The starting design was a 114-residue nanobody (VHH), modelled against a nonstructural protein from Mooreparkvirus, or possibly a single domain of it. It sat with all three complementarity-determining regions (CDRs) on a surface assembled from loops, strands and helices. All structures and binding effects described here were predicted by computation, and none was measured in an experiment.

Target sequence: MLDAKVSQLKELVPRYANQRSFYGKALVADQNGTKVLYSYMTPVAKVSHSEQVITSDQSLLSSTTMCHIHEFINQYGIEDLPKQELIKKYGGKI

Starting nanobody sequence: QVQLVESGGGLVQVGGSLRLSCVVSGSITRVGTMGWYRQAPGKRREMVADILPDGYADYAGSVKGRFTISRDNAKKTSYLQMNNVKPEDTGVYYCRLLTGTEYWGQGTQVTVSS

Modelled complex:
Amino acid sequence: MLDAKVSQLKELVPRYANQRSFYGKALVADQNGTKVLYSYMTPVAKVSHSEQVITSDQSLLSSTTMCHIHEFINQYGIEDLPKQELIKKYGGKI
Amino acid sequence: QVQLVESGGGLVQVGGSLRLSCVVSGSITRVGTMGWYRQAPGKRREMVADILPDGYADYAGSVKGRFTISRDNAKKTSYLQMNNVKPEDTGVYYCRLLTGTEYWGQGTQVTVSS
């Protein structure tokens, strides 16, 4: 369930991934300057002025969700690393 | 490696203006969150302004309306436009980059004189 305090969700449009659309399955919320990625309506990554986090819950990190995460981190200037390195460096709770 | 080089610091009169620049150089292809922090004598280093790659900016309450942060992603540069400066703005201004790893510049002195 999405946070009721989120003012709007915007589709994450691929700029780096080798596809034209995520078909509405990757959405970005702006929560008071924190950008939160929702993959299939589950929060899986966030970026703010002080934090750069991806979920450490590996049950959420399907290949499709990882594709959404890689696009998100590339758009926000976070180092693009393989899955296990991303979890090691950025893993946490959303 | 990655280096942050600040410029633009110096003396400025109360009510005046000053523009700080920070250029990121080195082996880095994407630049994440950029920001400016400051430290006055006897005080902790505090956030002044931060800006995300999409241009979303945030400001400390004490500078909102007077300072503007901006960035040029192609030049890997952030700018802090300081207008209507006050004595409490005196301090060392540090450029900050958060791109997985946190990087800091060496700092540039801003001194507001009456």

Residues were numbered sequentially along each chain, without an antibody numbering scheme. In CDR1, Arg30 lay against target Tyr16, Asn74 and Gly77 and hydrogen-bonded to Asn74, while binder Thr33 touched target His49. In CDR2, Asp50 also met target His49, Leu52 rested on target Lys35 and Ser48, Pro53 on target Tyr76, and Tyr56 on target Gly33 and Lys35. Asp54, in the same loop, formed a salt bridge with target Lys35 and a hydrogen bond with target Tyr76.

CDR3 engaged mostly through hydrogen bonds. Its Arg96 and Thr99 bonded to the target backbone at His49 and Gly77, respectively, and its Thr101 to target Lys89. The backbones of binder Leu98 and Gly100 both bonded to target Gln52. This design served as the initial baseline, and each variant was built from, and compared with, the best design available at that point.

The first variant combined p.Asp54Tyr in CDR2 with p.Leu98His in CDR3, and it came out behind in the prediction. Tyrosine removed the negative charge that had paired with target Lys35, while histidine put a polar ring where leucine had lain against target Ser50 and Gln52. The variant could not be placed reliably on the target, so its new contacts were unknown. Either edit could have been responsible, and neither was kept.

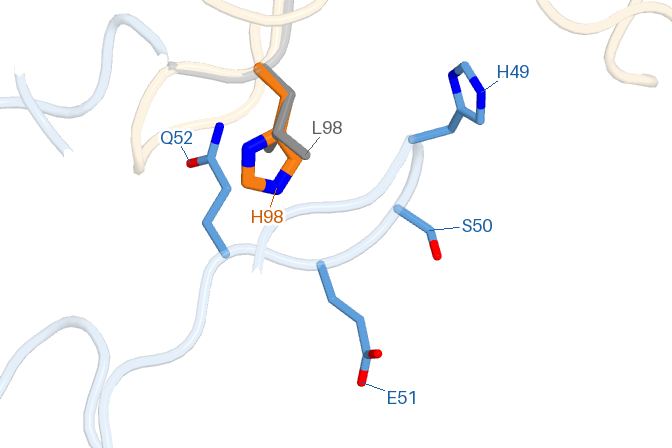
Binder p.Leu98His, overlaid on the earlier design's pose near target Ser50 and Gln52, with the old side chain in gray, the new one in orange and target residues in blue. In every panel, a dashed line is a polar contact in that particular model; the text follows the consensus of the predictions, so the two can differ.

On its own, p.Asp54Glu scored below the baseline. Glutamate preserved the charge of aspartate but carried it one methylene group farther from the backbone. No dependable model of the complex emerged. A reasonable inference was that charge alone did not suffice, and that the shorter side chain better positioned its carboxylate to meet target Lys35 and Tyr76 together.

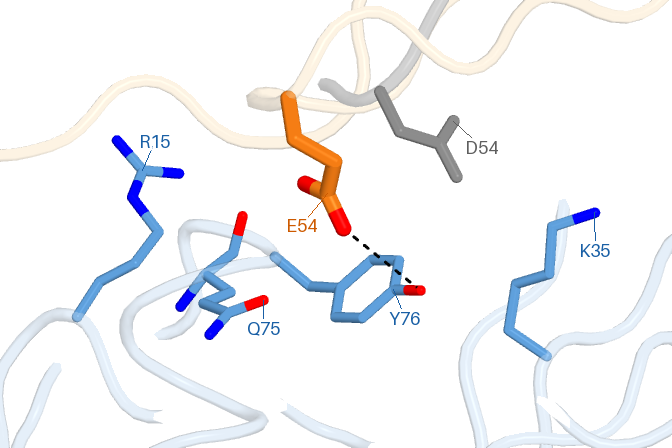
Binder p.Asp54Glu with target Arg15, Lys35, Gln75 and Tyr76.

With p.Gly32Gln in CDR1, the modelled interface deteriorated. Binder Gly32 had only grazed target Tyr76 and Gly77, and the position of the glutamine variant was uncertain. A glycine with little contact can still matter, because it fits tight spaces and adopts backbone angles that other residues disfavor. Either property might have been needed here.

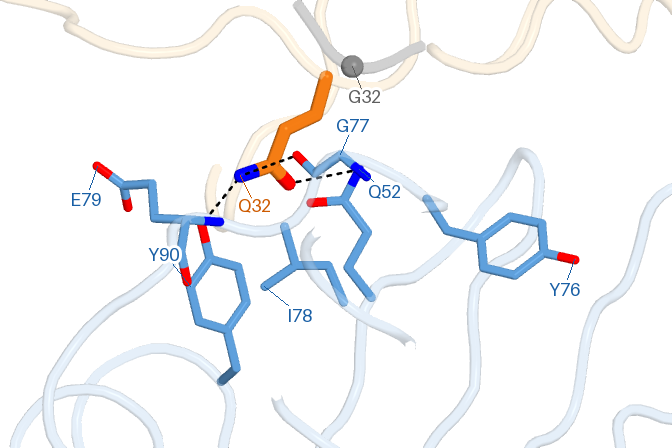
Binder p.Gly32Gln beside target Tyr76, Gly77, Ile78 and Glu79.

The edit p.Asp54Arg was predicted to diminish binding. It replaced the acidic partner of target Lys35 with a long, positively charged side chain. Loss of the salt bridge and repulsion from the lysine were plausible consequences, although there was no trustworthy structure to confirm them. Taken with the glutamate result, this suggested that both length and charge mattered at binder position 54.

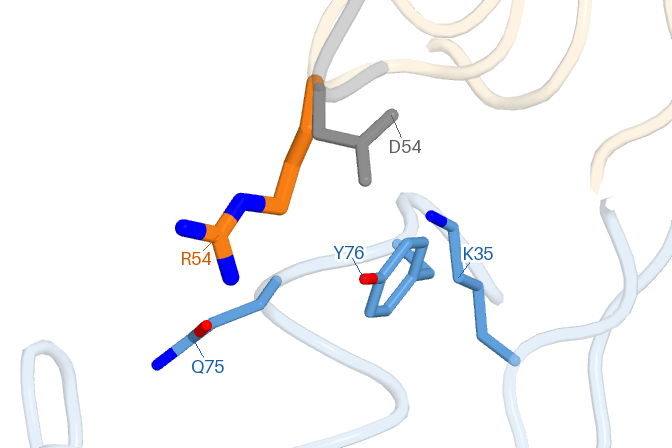
Binder p.Asp54Arg, superimposed on the earlier design's pose, with target Lys35, Gln75 and Tyr76.

Two CDR3 edits, p.Arg96Leu and p.Gly100Asp, were made together, and the pair scored below the baseline. A leucine side chain could not reproduce the hydrogen bond from binder Arg96 to the backbone of target His49. Aspartate added bulk and charge at a glycine whose backbone had bonded to target Gln52. The binding mode was left unresolved, and the effects of the two edits could not be separated.

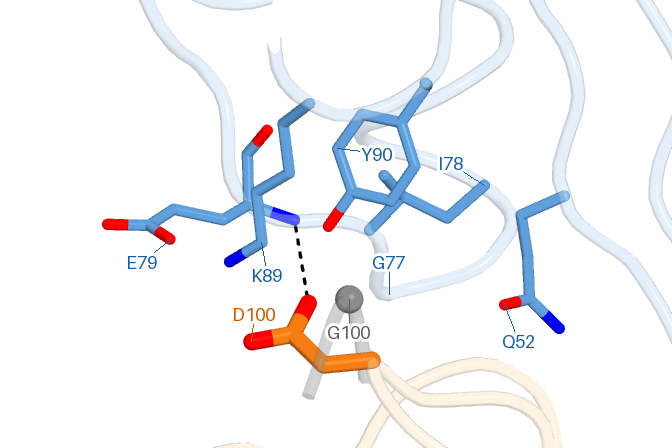
Binder p.Gly100Asp among target Gln52, Glu79, Lys89 and Tyr90.

A variant carrying only p.Gly100His came out behind the baseline in the prediction. Its contacts could not be assigned with confidence, but the result showed that replacing this glycine was enough to incur a penalty. The imidazole ring may have lacked room, or it may have altered the CDR3 turn that presented the binder backbone to target Gln52.

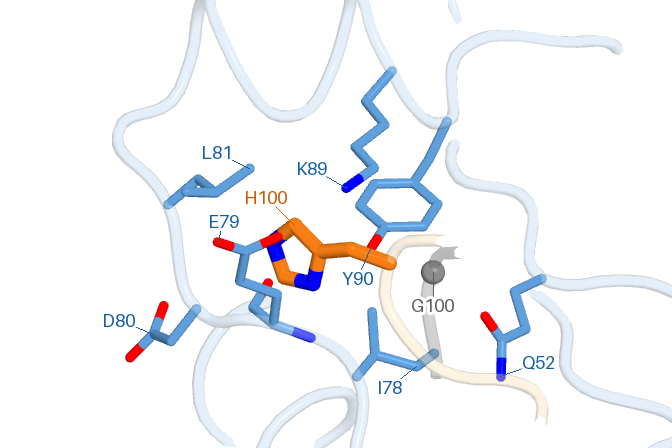
Binder p.Gly100His, overlaid on the earlier design's pose, near target Gln52, Glu79, Lys89 and Tyr90.

When p.Asp50Gln was paired with p.Leu98Thr, the modelled interface deteriorated. Glutamine lengthened and neutralized the binder side chain next to target His49. Threonine offered a shorter, more polar surface than leucine had presented to target Ser50 and Gln52. Either change might have loosened the fit, but the variant had no well-defined placement from which to judge.

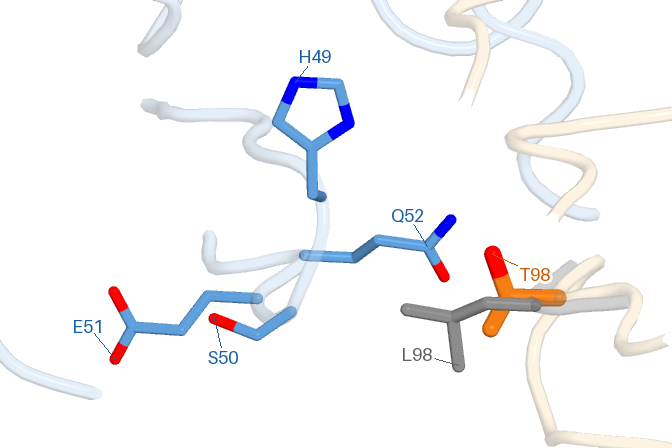
Binder p.Leu98Thr, laid over the earlier design's pose, alongside target His49, Ser50, Glu51 and Gln52.

The combination of p.Leu52Ile and p.Leu98Val was predicted to diminish binding. Both edits preserved hydrophobic character while moving the side-chain branch closer to the backbone, and valine also shortened the reach. The original fit of binder Leu52 against target Lys35 and Ser48, or of binder Leu98 against target Ser50 and Gln52, may therefore have depended on shape. The new complex was too uncertain to distinguish these possibilities.

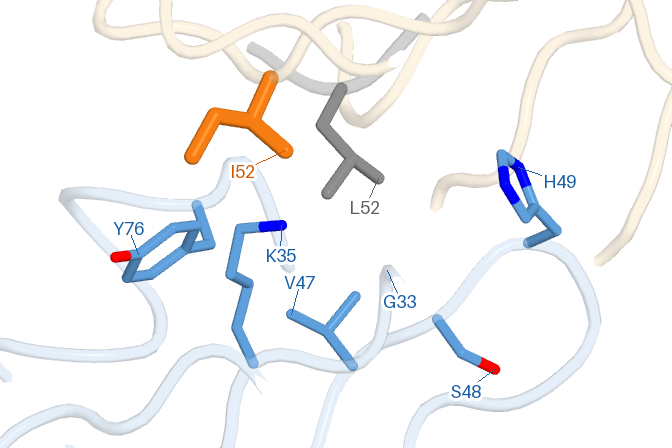
Binder p.Leu52Ile with target Lys35, Ser48, His49 and Tyr76.

Another variant joined p.Leu52Ile to p.Tyr56Phe and scored below the baseline. Phenylalanine kept the aromatic ring that had rested on target Gly33 and Lys35 but lacked its hydroxyl group. No reliable new contacts were available. The isoleucine was shared with the preceding variant, which made it a suspect, but it had not been tested alone, and reduced polarity at binder position 56 could also have contributed.

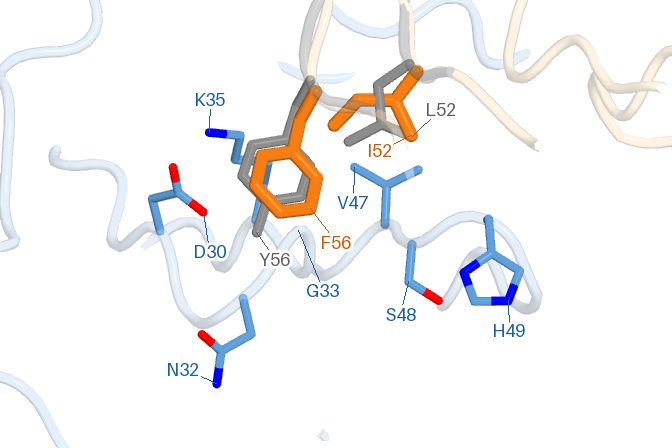
Binder p.Leu52Ile and p.Tyr56Phe near target Gly33, Lys35, Ser48 and His49.

The CDR2 edits p.Tyr56His and p.Asp58Asn together came out ahead in the prediction. Whereas tyrosine had simply leaned on target Gly33 and Lys35, binder His56 lay against target Asn32 and Gly33 and hydrogen-bonded to both the Gly33 backbone and target His49. Binder Asn58 settled against target His49, which the aspartate had scarcely reached. The smaller histidine ring, able to donate and accept hydrogen bonds, seemed well suited to these polar target loops, although the gain could not be assigned to either edit alone.

There were costs elsewhere. Binder Arg30 lost its contact with target Gly77, and binder Arg96 its bond to the backbone of target His49. Binder Asp54 gave up its hydrogen bond to target Tyr76 and came close to the like-charged target Asp30. The balance nevertheless favored the variant, and both edits were carried into the new baseline.

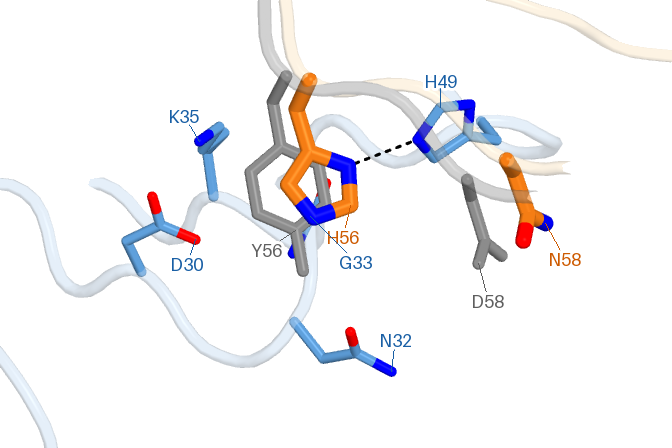
Binder p.Tyr56His and p.Asp58Asn with target Asn32, Gly33, Lys35 and His49.

On this background, p.Thr29Ser in CDR1 left predicted binding essentially unchanged. Neither threonine nor serine made a persistent contact with the target, so the loss of a methyl group presumably had little bearing on the interface. The baseline kept its threonine.

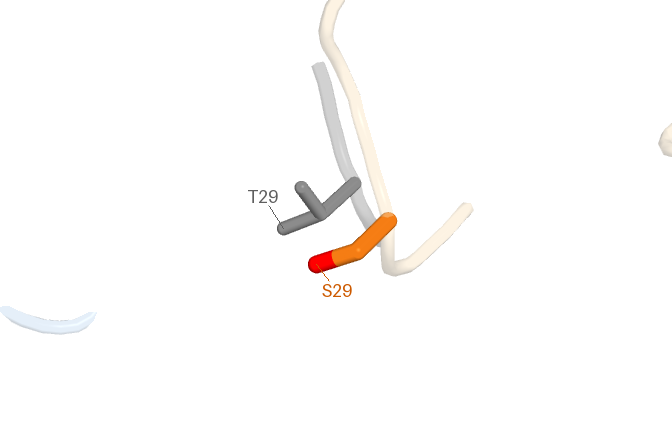
Binder p.Thr29Ser, with no target residue near enough to be drawn.

The variant with p.Asp54Gln and p.Thr101Arg scored far below the baseline. Neutral glutamine would have relieved any repulsion from target Asp30, but at the price of the salt bridge to target Lys35. Arginine brought a positive charge to a position that had hydrogen-bonded to target Lys89, itself positive. Electrostatics thus offered a possible explanation at both sites, though the variant could not be positioned with any certainty.

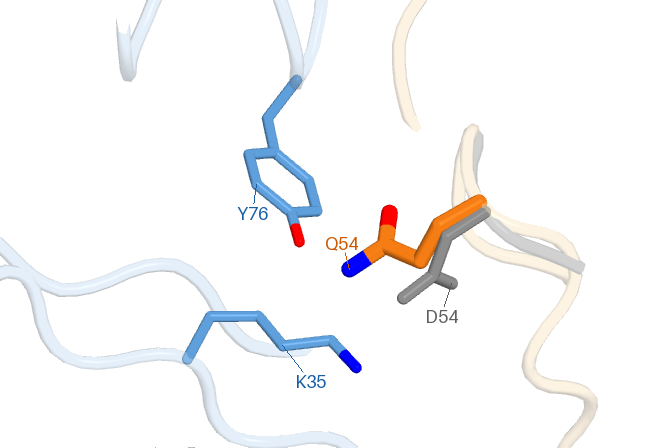
Binder p.Asp54Gln, superimposed on the earlier design's pose, with target Lys35 and Tyr76.

Introducing p.Asp50Met with p.Thr99Phe made the modelled interface deteriorate sharply. In the baseline, binder Asp50 both touched and hydrogen-bonded to target His49, and binder Thr99 bonded to the backbone of target Gly77. Each edit exchanged a small polar side chain for a larger hydrophobic one. Lost hydrogen bonds or crowding could have accounted for the result, but no credible arrangement of the complex was obtained.

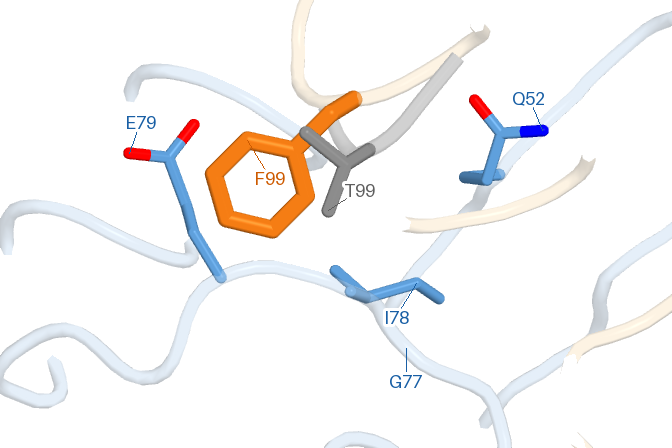
Binder p.Thr99Phe beside target Gln52, Gly77, Ile78 and Glu79.

The single edit p.Leu98Phe in CDR3 was predicted to boost binding substantially. Leucine had contacted target Gln52 and bonded to it through the backbone. Phenylalanine no longer made that bond, but it stayed against Gln52 and also reached target Ile78. Its broad ring probably supplied hydrophobic contact that leucine could not. This reading was compatible with the earlier histidine, threonine and valine variants, whose side chains were smaller or more polar, although each had included a second edit.

Nearby, binder Arg30 regained contact with target Gly77, while binder Thr99 lost its bond to that residue's backbone. In the resulting model, Thr99 engaged target Glu79, and the backbone of binder Gly100 bonded to target Lys89. This variant became the baseline, with Phe98 added to His56 and Asn58.

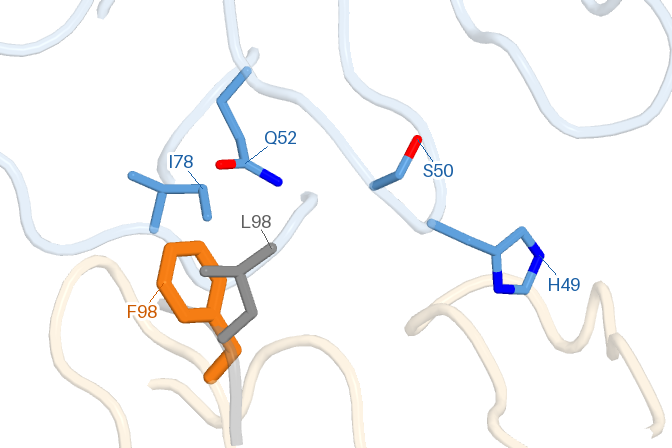
Binder p.Leu98Phe with target His49, Ser50, Gln52 and Ile78.

The CDR1 edit p.Gly32Thr came out far behind in the prediction. The glycine still made only glancing contact with target Tyr76 and Gly77, and the threonine variant had no reliable placement, so contacts alone did not explain the size of the effect. Since both a long, flexible side chain and a short, branched one had been disfavored, the position appeared to depend on the small size or backbone freedom of glycine.

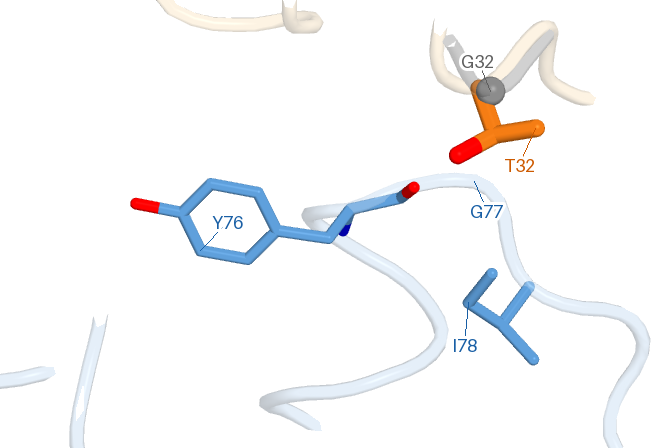
Binder p.Gly32Thr, overlaid on the earlier design's pose, next to target Tyr76, Gly77 and Ile78.

Together, p.Thr99Ile and p.Gly100Leu scored far below the baseline. Binder Thr99 had rested against target Glu79, making a backbone-to-backbone hydrogen bond as well as a side-chain one. Isoleucine retained the branching but lacked the hydroxyl, and leucine added bulk where the glycine backbone had met target Lys89. The new geometry was indeterminate. Disruption of this polar turn was a plausible cause, in keeping with the other replacements of binder Gly100, and neither edit was retained.

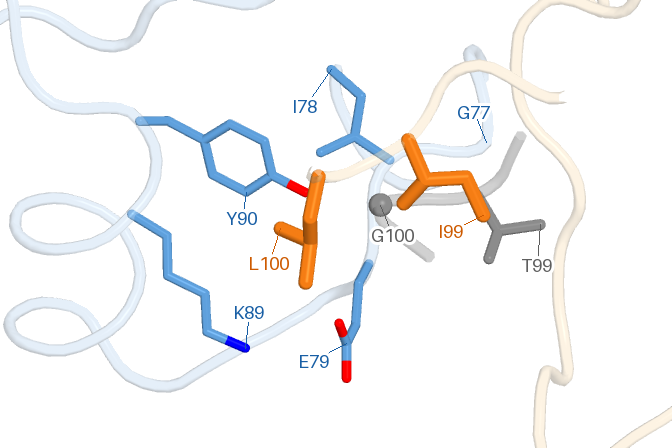
Binder p.Thr99Ile and p.Gly100Leu near target Gly77, Ile78, Glu79, Lys89 and Tyr90.

The best design overall carried p.Tyr56His, p.Asp58Asn and p.Leu98Phe. It came out far ahead of the starting nanobody in the prediction, and its interface was modelled with confidence.

Final nanobody sequence: QVQLVESGGGLVQVGGSLRLSCVVSGSITRVGTMGWYRQAPGKRREMVADILPDGHANYAGSVKGRFTISRDNAKKTSYLQMNNVKPEDTGVYYCRLFTGTEYWGQGTQVTVSS

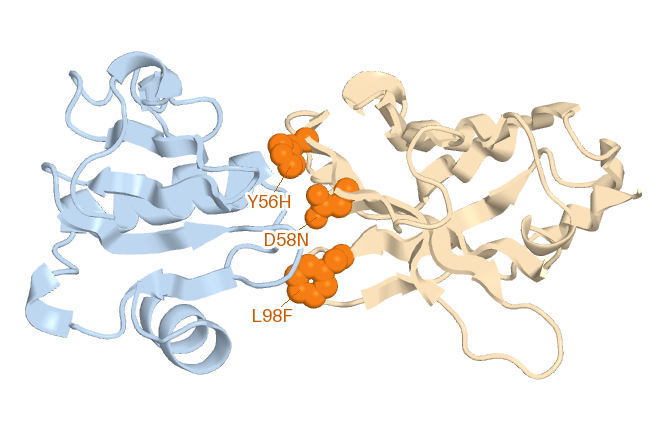
The whole final complex, with the target in pale blue, the binder in pale orange and the side chains that differ from the start as orange spheres.

Taken together, the predictions favored a binder that surrounded target His49 with compact polar side chains and extended an aromatic ring toward target Ile78. Binder Asp50, His56 and Asn58 filled the first role, supported by Leu52, with His56 also bonding to the backbone of target Gly33. Binder Phe98 filled the second and was the only gain traced to a single edit. The models also favored a short acid at binder position 54, facing target Lys35, and retained a small hydroxyl-bearing residue at position 99, facing target Glu79. Binder Arg30, against target Tyr16, Asn74 and Gly77, and binder Pro53, against target Tyr76, completed the interface but were never varied.

The predictions argued most directly against adding side chains at binder Gly32 or Gly100, and against lengthening Asp54 or reversing its charge. More tentatively, because the evidence came from paired edits, they disfavored hydrophobic replacements at binder positions 50 and 99, isoleucine at 52, smaller or more polar residues at 98, and a positive charge at 101.